# Nanobody design against an Acinetobacter ATP-binding cassette protein

The target was an ATP-binding cassette domain-containing protein from Acinetobacter.

Target sequence: MTQEQQPSIQLHQLTKQFTDQVIFQQINYTWQGTGIFVSSGANGAGKSTLLQMIVGMESLTSGQIYINGHALRQELVAQQLAFVPDIMVAYRFITGREFLAFIASLRQIPMIKALELVDLFAIQTFLDIRFDAMSFGTAKKIMLISAFMSNISILIFDEPTHGLDYKSLQVFQQLLSQAAQNKLILMTCHDLHLQQQLQMKHVDLQDLIGEAA

Starting nanobody (numbered sequentially, without an antibody scheme): QVQLVESGGGSVQAGGSLRLSCAASGKTSSIQETGWFRQAPGKEREGVAALIRIRNFKYYADSVKGRFTVSLDNAKNTVYLQMNSLKPEDTALYYCAATLVLDLFTDFEKKFKYWGQGTQVTVSA

Computed backbone of the complex, before any changes:
Amino acid sequence: MTQEQQPSIQLHQLTKQFTDQVIFQQINYTWQGTGIFVSSGANGAGKSTLLQMIVGMESLTSGQIYINGHALRQELVAQQLAFVPDIMVAYRFITGREFLAFIASLRQIPMIKALELVDLFAIQTFLDIRFDAMSFGTAKKIMLISAFMSNISILIFDEPTHGLDYKSLQVFQQLLSQAAQNKLILMTCHDLHLQQQLQMKHVDLQDLIGEAA
Amino acid sequence: QVQLVESGGGSVQAGGSLRLSCAASGKTSSIQETGWFRQAPGKEREGVAALIRIRNFKYYADSVKGRFTVSLDNAKNTVYLQMNSLKPEDTALYYCAATLVLDLFTDFEKKFKYWGQGTQVTVSA
């Protein structure tokens, strides 16, 4: 089953409309294989909406999304992909340790994998703080750890460098480069130097609109 | 498709215990997470405890850790909240809520689609 080992995200006749504004009309596109793909375009209005639809946070007007060849199922999203939002809103009253332990249990990976990454980001002393009491940067690092520790083949990041200091950005770049060797990574990122340095593959929203025609 | 009924509320002196029950009916095998919430007079509703069925994962608000325990009886399709060492601050209307999806992204309270009507817990000094 060699072809099915390649990760993929497929948009099939994807349409999204808000009231009278059509954002996407019958888009067909496939991200295939490992590497870092960055969603780009003139304005950010469609980039965030696209990621939110792929992760099941935003509904489609019509069409379908497939993850690794399987239709996106909202009840299975956490098992089909790993998503890091810009801001943690889901589990604000639990600690970072509790969140990492839950994700480790869900994905059947040893907690030591999470703790190794905690050491790499140097945030050991902040693990027992609730998300709603953390700094923005600490919360971001814990969410990134939850994605990089995982055995999921697709990682989706919404502005993952937002809130990272210089040392943490270097750790993120190392982990991202390592993950890209065997994972499909789709993200938003405004840092053009980082995009070039890591050989990110661009998906221009204008190209997606043209393909719909 | 899922209905939830809470029971076990009542009045108790500080330091006492109560056990709340959340009995589910309907498509109960599809439930992925059950949460307990509470709302004190004049305050916003807050999460108290939750149980995620996969891996039997349980988590608690700081204000109740060590005092409250959530558990599941699969045979009865019932989730329990054992509340020990109760304090007057625990006085509230307690709700159970359920979701049929394992959603790690949506605001904690908003991801729960099915809600019970609540059961009152009153803790006197």

All structures and binding outcomes here were computed, and none was measured.

## 1. F105->I and T106->R

The predicted outcome of F105->I with T106->R, both in CDR3, was no real change in binding. Isoleucine kept the phenylalanine's contacts with target M57 and F83 and added Q52, while the backbone of binder R106 formed a hydrogen bond with that of target A90. These gains may have been offset as binder V101 lost target E75 and binder L104 lost target A78 and F102. The starting design remained the running best.

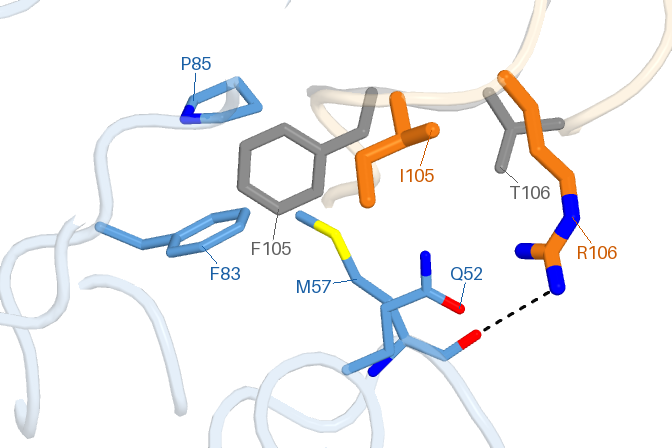
F105->I and T106->R near target Q52, M57 and F83, with the old binder laid onto the new pose (old side chains gray, new ones orange, target residues blue). Throughout, dashed lines are the polar contacts of just the one model drawn; only those that persist from model to model count as bonds in the text.

## 2. I54->V and N56->S

In the variant with I54->V and N56->S in CDR2, the modelled interaction with the target was preserved. Valine, though a carbon smaller than isoleucine, still rested against target L106, and neither asparagine nor serine at binder position 56 held a lasting contact. The smaller side chains apparently gave up nothing important. Neither mutation was kept.

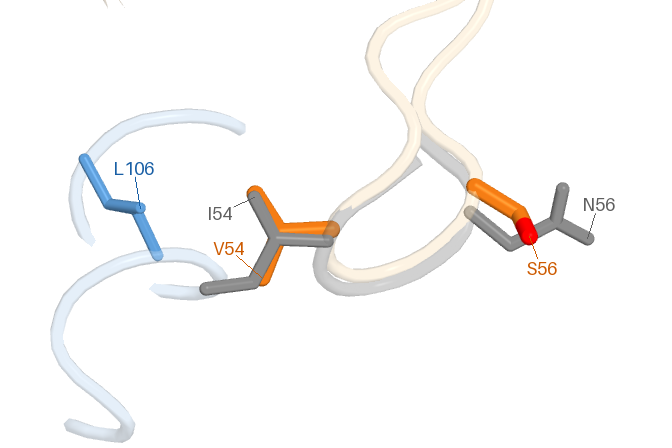
I54->V and N56->S, shown with target L106.

## 3. F108->L

Bottom line on F108->L: predicted binding was unaffected. This CDR3 phenylalanine had lain against target Y91 and F93 and shared a backbone hydrogen bond with target A90. Leucine retained only the F93 contact, and binder V101 also lost target E75. A hydrophobic side chain reaching target F93 may have been enough in this setting. The running best kept its phenylalanine.

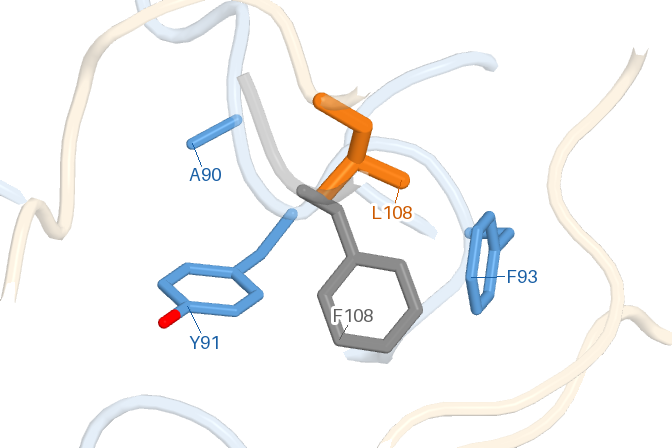
F108->L beside target A90, Y91 and F93.

## 4. R55->N and L104->Y

R55->N in CDR2 with L104->Y in CDR3 produced no real change in computed binding. Binder R55 had hydrogen-bonded to target Q108 and the S105 backbone, whereas the shorter asparagine bonded only to S105. Tyrosine kept the leucine's contacts with target A78 and Y91, traded F102 for F99 and I103, and hydrogen-bonded to target R107 and the F83 backbone.

Binder E33 also gained a hydrogen bond to target Y91, and binder F57 reached target A101. The new contacts brought no net benefit, and the pair was set aside.

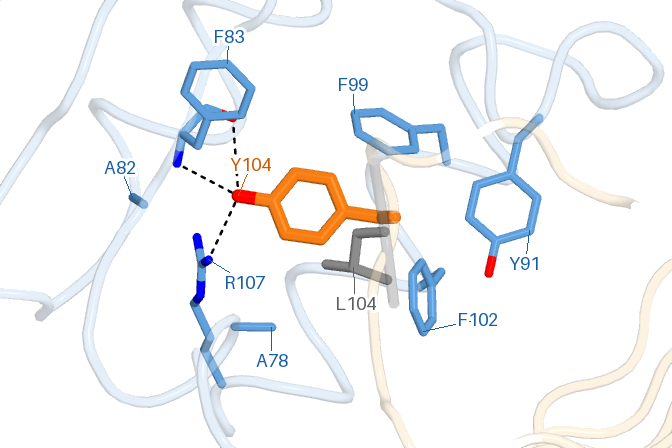
L104->Y among target A78, F83, Y91, F99, F102 and R107.

## 5. I52->D and F57->L

In the I52->D and F57->L variant, the predicted interaction was greatly weakened. Both original CDR2 side chains had leaned on target F102. The variant could not be placed reliably, so its contacts were unknown. Putting a charge beside a hydrophobic ring could have been costly, as could removing that ring's aromatic partner, but the effects were not separated. Both mutations were discarded.

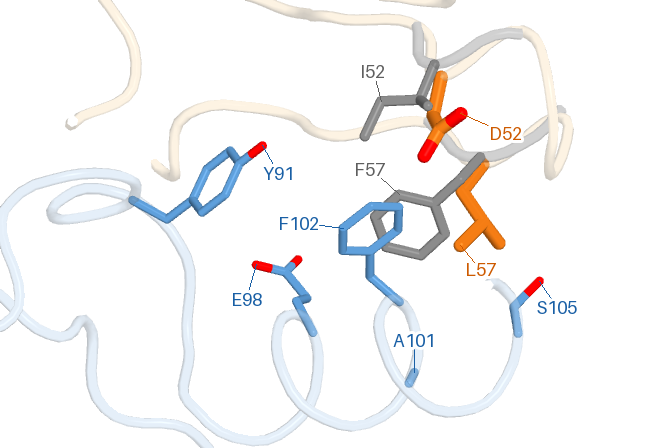
I52->D and F57->L near target Y91, E98, A101, F102 and S105, with the variant laid onto the earlier design's pose.

## 6. E33->L and V101->L

Bottom line on E33->L with V101->L: much poorer predicted binding. Binder E33 in CDR1 had only grazed target Y91, while binder V101 in CDR3 had sat against target Q74 and E75. No dependable binding arrangement emerged for the variant. The loss of a polar group or a poor fit of the larger side chain at 101 might have been responsible, though the modest old contacts did not explain so large a drop. The running best stood.

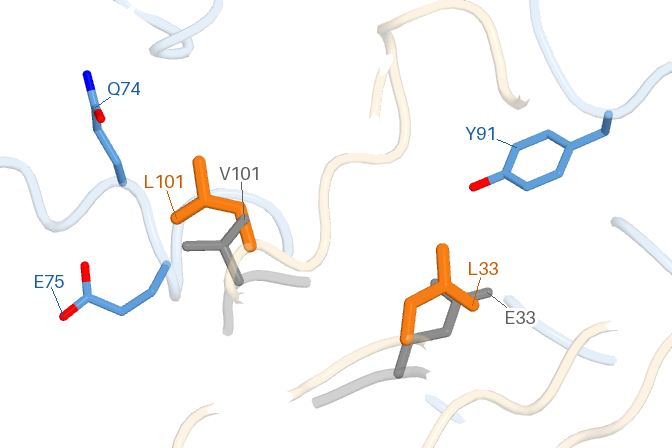
E33->L and V101->L with target Q74, E75 and Y91.

## 7. L100->K

The computed outcome of L100->K in CDR3 was essentially unchanged binding. Leucine had made only glancing contact with target E75, and lysine did the same. Although lysine can pair with glutamate, no salt bridge appeared, suggesting that this position was too peripheral to benefit from the charge. The mutation was not carried forward.

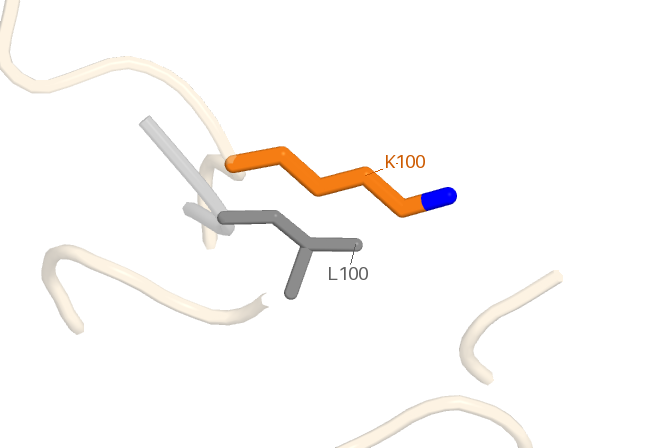
L100->K, with no target residue close enough to be drawn.

## 8. R55->V and K111->R

In the variant combining R55->V and K111->R, the modelled interaction was strengthened. In CDR2, valine gave up the arginine's hydrogen bonds and nestled against target F102, S105 and L106. In CDR3, the lysine's hydrogen bond to target Y91 gave way to an arginine that lay against that residue and bonded to the target A90 backbone. Arginine's flat, hydrogen-donating tip suits such a double role.

Elsewhere, binder D107 gained a salt bridge with target R92, while binder I54 lost target L106 and binder V101 lost target E75. Neither mutation could be credited alone, and both entered the new running best.

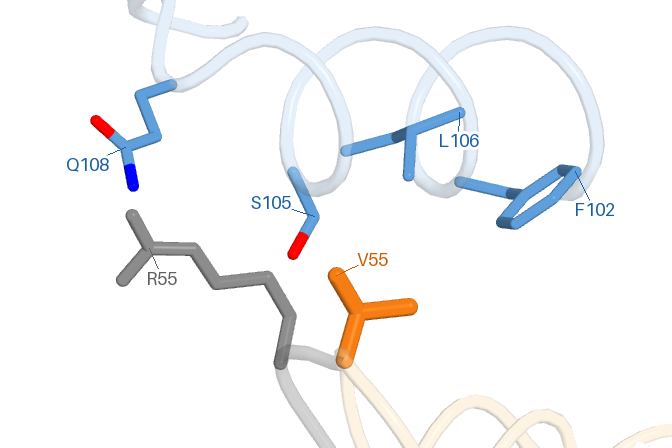
R55->V beside target F102, S105, L106 and Q108.

## 9. F57->W

Bottom line on F57->W: poorer binding was predicted. The CDR2 phenylalanine had touched target I94 and F102. Tryptophan kept F102 but met target E98 in place of I94. The bulkier ring may have fitted less well, exchanging a hydrophobic neighbour for a charged one. Binder F57 was retained.

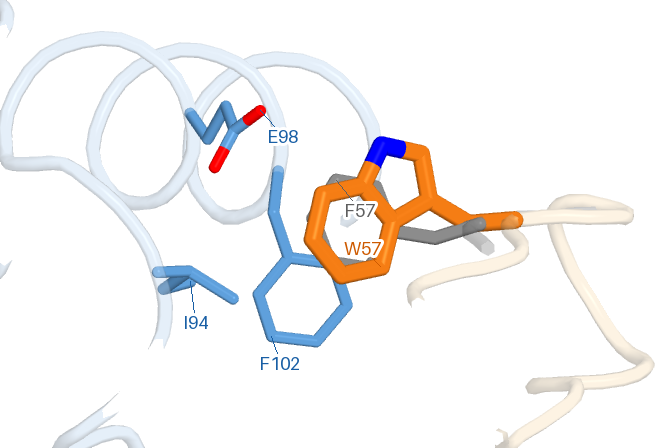
F57->W with target I94, E98 and F102.

## 10. Y59->M and F105->G

The outcome of Y59->M with F105->G was a gain in predicted binding. In CDR2, methionine kept the tyrosine's contacts with target Y91, F93 and I94 and also reached F102. In CDR3, the phenylalanine had rested on target V55, M57 and F83, a patch that glycine only skimmed. Binder E33 settled against target Y91 with a hydrogen bond, and binder F57 gained target A101, but binder V55 lost target F102, S105 and L106.

Flexible methionine may have suited the aromatic cluster, or glycine may have let CDR3 settle differently. The mutations were carried forward together in the running best.

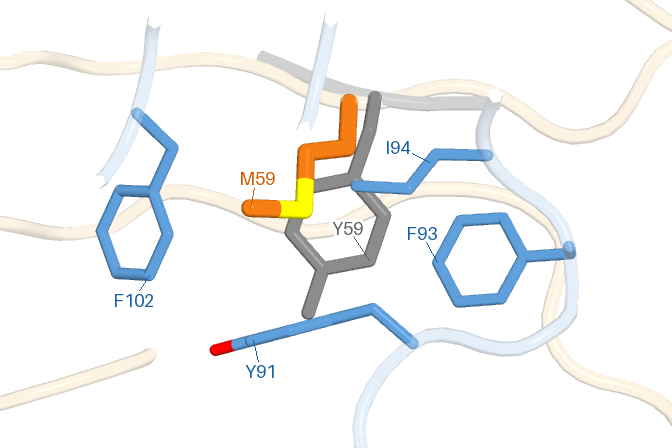
Y59->M among target Y91, F93, I94 and F102.

## 11. L102->G and F108->I

With L102->G and F108->I in CDR3, the computed interaction was severely weakened. Binder L102 had contacted target A78, F102 and L106. Binder F108 had lain against target Y91 and F93, its backbone bonded to target V89. The variant's placement was too uncertain to yield contacts. Since leucine had been tolerated at 108 in variant 3, stripping the side chain from 102 was a plausible cause, although beta-branched isoleucine need not behave like leucine. Both were dropped.

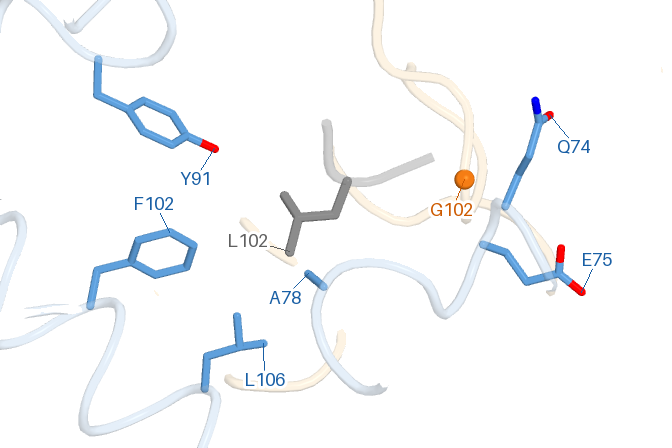
L102->G near target A78, Y91, F102 and L106, with the variant laid onto the earlier design's pose.

## 12. F112->M

Bottom line on F112->M: improved predicted binding. Neither side chain at this CDR3 position stayed in contact with the target, so the effect was presumably indirect, perhaps through the shape of the loop. Binder Q32, V55 and D103 picked up contacts with target E75, L106 and M57, respectively, while binder D62 lost touch with target R130. This variant became the running best.

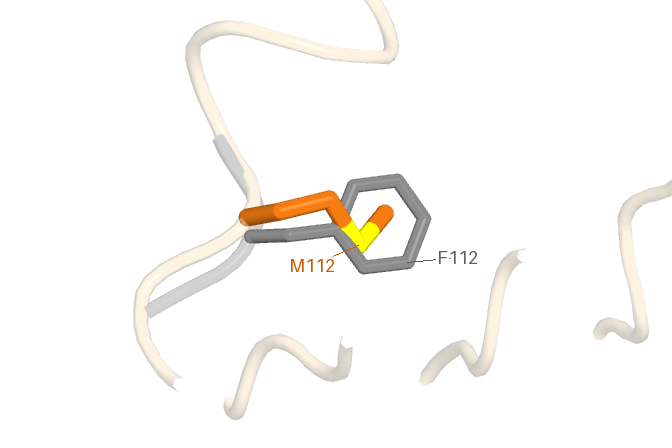
F112->M, with no target residue near enough to be shown.

## 13. D103->T and R111->W

The outcome of D103->T with R111->W, both in CDR3, was a large loss of modelled binding. Binder D103 had touched target M57, and binder R111 had both rested against and hydrogen-bonded to target Y91. No trustworthy structure of the new complex was obtained. Rigid tryptophan may have been unable to reproduce arginine's reach and bonding, but the loss of the aspartate could also have mattered. Neither mutation was adopted.

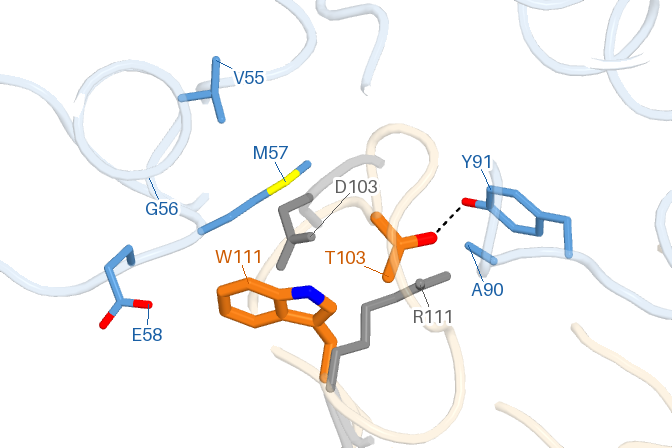
D103->T and R111->W near target M57, E58, A90 and Y91.

## 14. D107->A and F108->W

In the D107->A and F108->W variant, the interaction was predicted to be far weaker. Alanine, like aspartate, only brushed target V89 and A90. Next to it in CDR3, tryptophan still met target Y91 and F93, but the backbone hydrogen bond to target A90 disappeared, as did the contact between binder D103 and target M57.

Variant 3 had lost the same hydrogen bond without penalty, so the contacts did not fully explain the drop. The extra bulk or the missing charge may have contributed. The running best was unchanged.

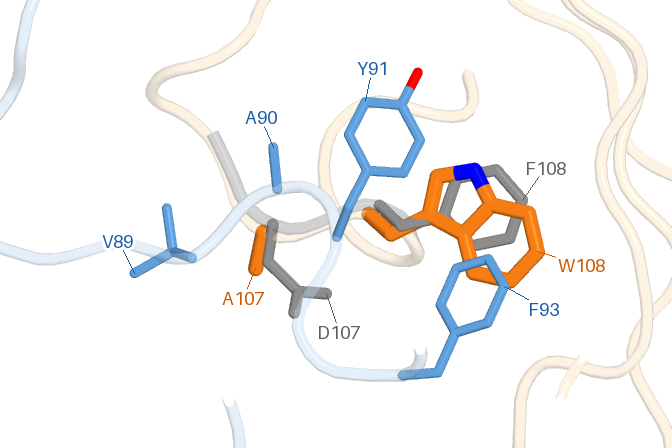
D107->A and F108->W beside target V89, A90, Y91 and F93.

## 15. I54->L

Bottom line on I54->L: computed binding stayed about the same. In this background the CDR2 isoleucine lay against target Q79, and so did leucine, while binder D62 regained contact with target R130. Together with the earlier valine, this suggested a position tolerant of different aliphatic shapes. Isoleucine stayed in the running best.

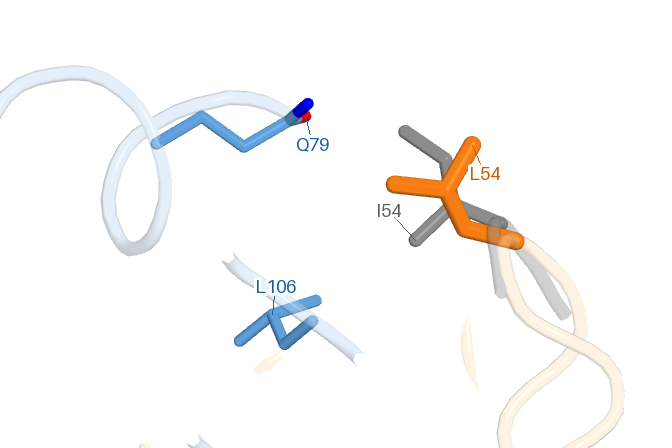
I54->L with target Q79 and L106.

## 16. F57->Y and G105->M

F57->Y in CDR2 with G105->M in CDR3 resulted in a loss of predicted binding. Tyrosine touched target A101, F102 and S105 just as phenylalanine had, and methionine made firmer contact than glycine with target M57 and F83. The contacts therefore did not account for the loss. A poorly accommodated hydroxyl or reduced loop flexibility was possible. Both mutations were left behind.

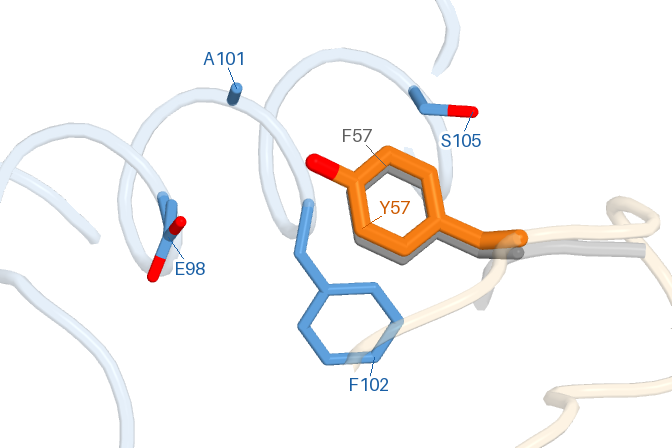
F57->Y near target E98, A101, F102 and S105.

## 17. F57->L and D103->W

In the variant with F57->L and D103->W, the modelled interaction was sharply weakened. Binder F57 in CDR2 had lain along target A101, F102 and S105, and binder D103 in CDR3 against target M57. The new side chains could not be located with confidence. F57->L had also been part of variant 5, hinting that the ring mattered, but each time it came with another drastic substitution. The pair was not kept.

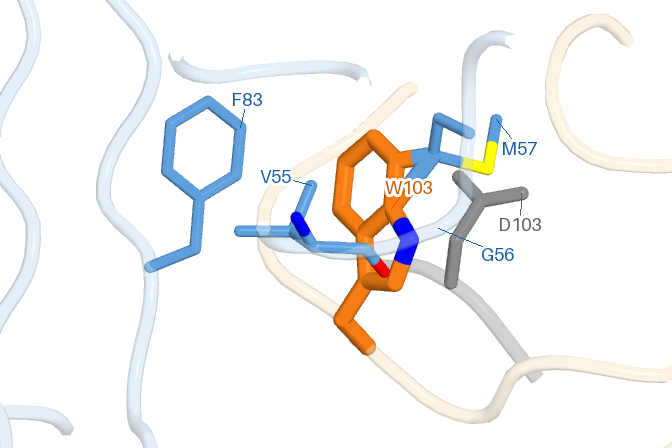
D103->W beside target V55, G56, M57 and F83.

## 18. V55->R

The outcome of V55->R, which restored the starting CDR2 residue, was a gain in computed binding. Valine had touched target L106, whereas the longer arginine reached target Q108. Binder A61 gained target F93 and binder V101 gained target G56 and M57, while binder F57 lost target A101. The result hinted that K111->R had driven the gain in variant 8, though the background had changed since. Arginine was carried forward.

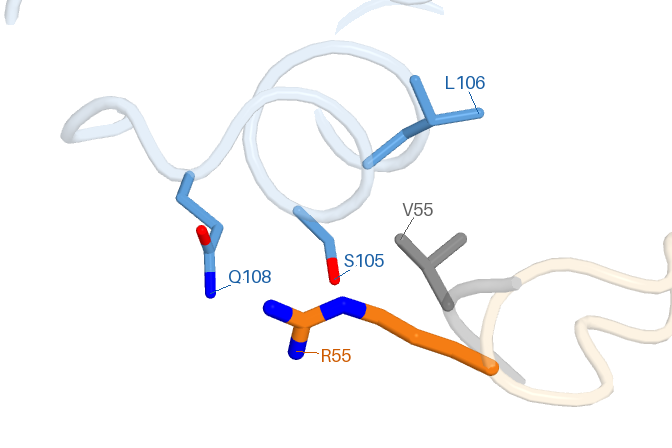
V55->R with target S105, L106 and Q108.

## The final design

Variant 18 was the best overall, with a confidently modelled interface and far better predicted binding than the start. Its net mutations were Y59->M, F105->G, K111->R and F112->M.

Final sequence: QVQLVESGGGSVQAGGSLRLSCAASGKTSSIQETGWFRQAPGKEREGVAALIRIRNFKMYADSVKGRFTVSLDNAKNTVYLQMNSLKPEDTALYYCAATLVLDLGTDFEKRMKYWGQGTQVTVSA

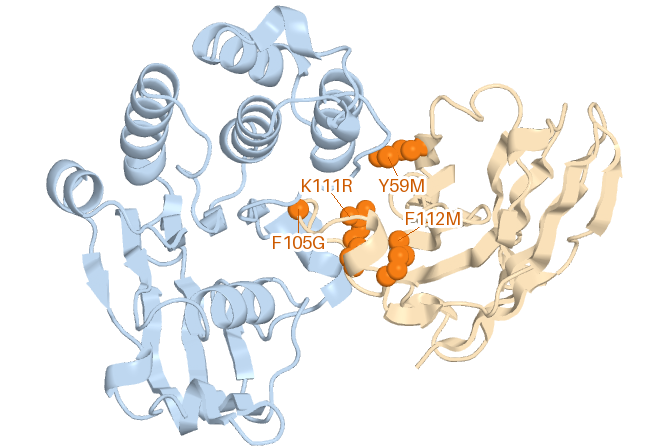
The whole final complex, with the target pale blue, the binder pale orange and the side chains that differ from the start as orange spheres.

## What this target wants from a binder

The predictions favored hydrophobic coverage of the target's Y91, F93 and I94 loop and of the helix bearing F102 and L106. Binder M59 and F108 covered the loop, while binder I52, I54, F57 and L104 met the helix. Phenylalanine fared best at binder position 57, position 108 accepted phenylalanine or leucine, and position 54 accepted isoleucine, valine or leucine.

Around this core, the favored design used charged side chains. Binder E33 and R111 hydrogen-bonded to target Y91, binder R55 reached target Q108, and binder D62, K65 and D107 formed salt bridges with target R130, E98 and R92, respectively. In CDR3, the predictions also favored methionine at 112, despite its lack of steady target contact, and glycine at 105 when introduced with M59.

The predictions argued against binder F57->W, and against F57->Y combined with G105->M. The largest losses came from paired mutations that shrank or charged hydrophobic binder residues (I52, F57, L102, F108) or replaced charged ones (E33, D103, D107, R111), often while adding a tryptophan. Those effects were not isolated, so the cautious reading was to keep both the hydrophobic core and its charged surroundings, and to avoid adding bulky tryptophans.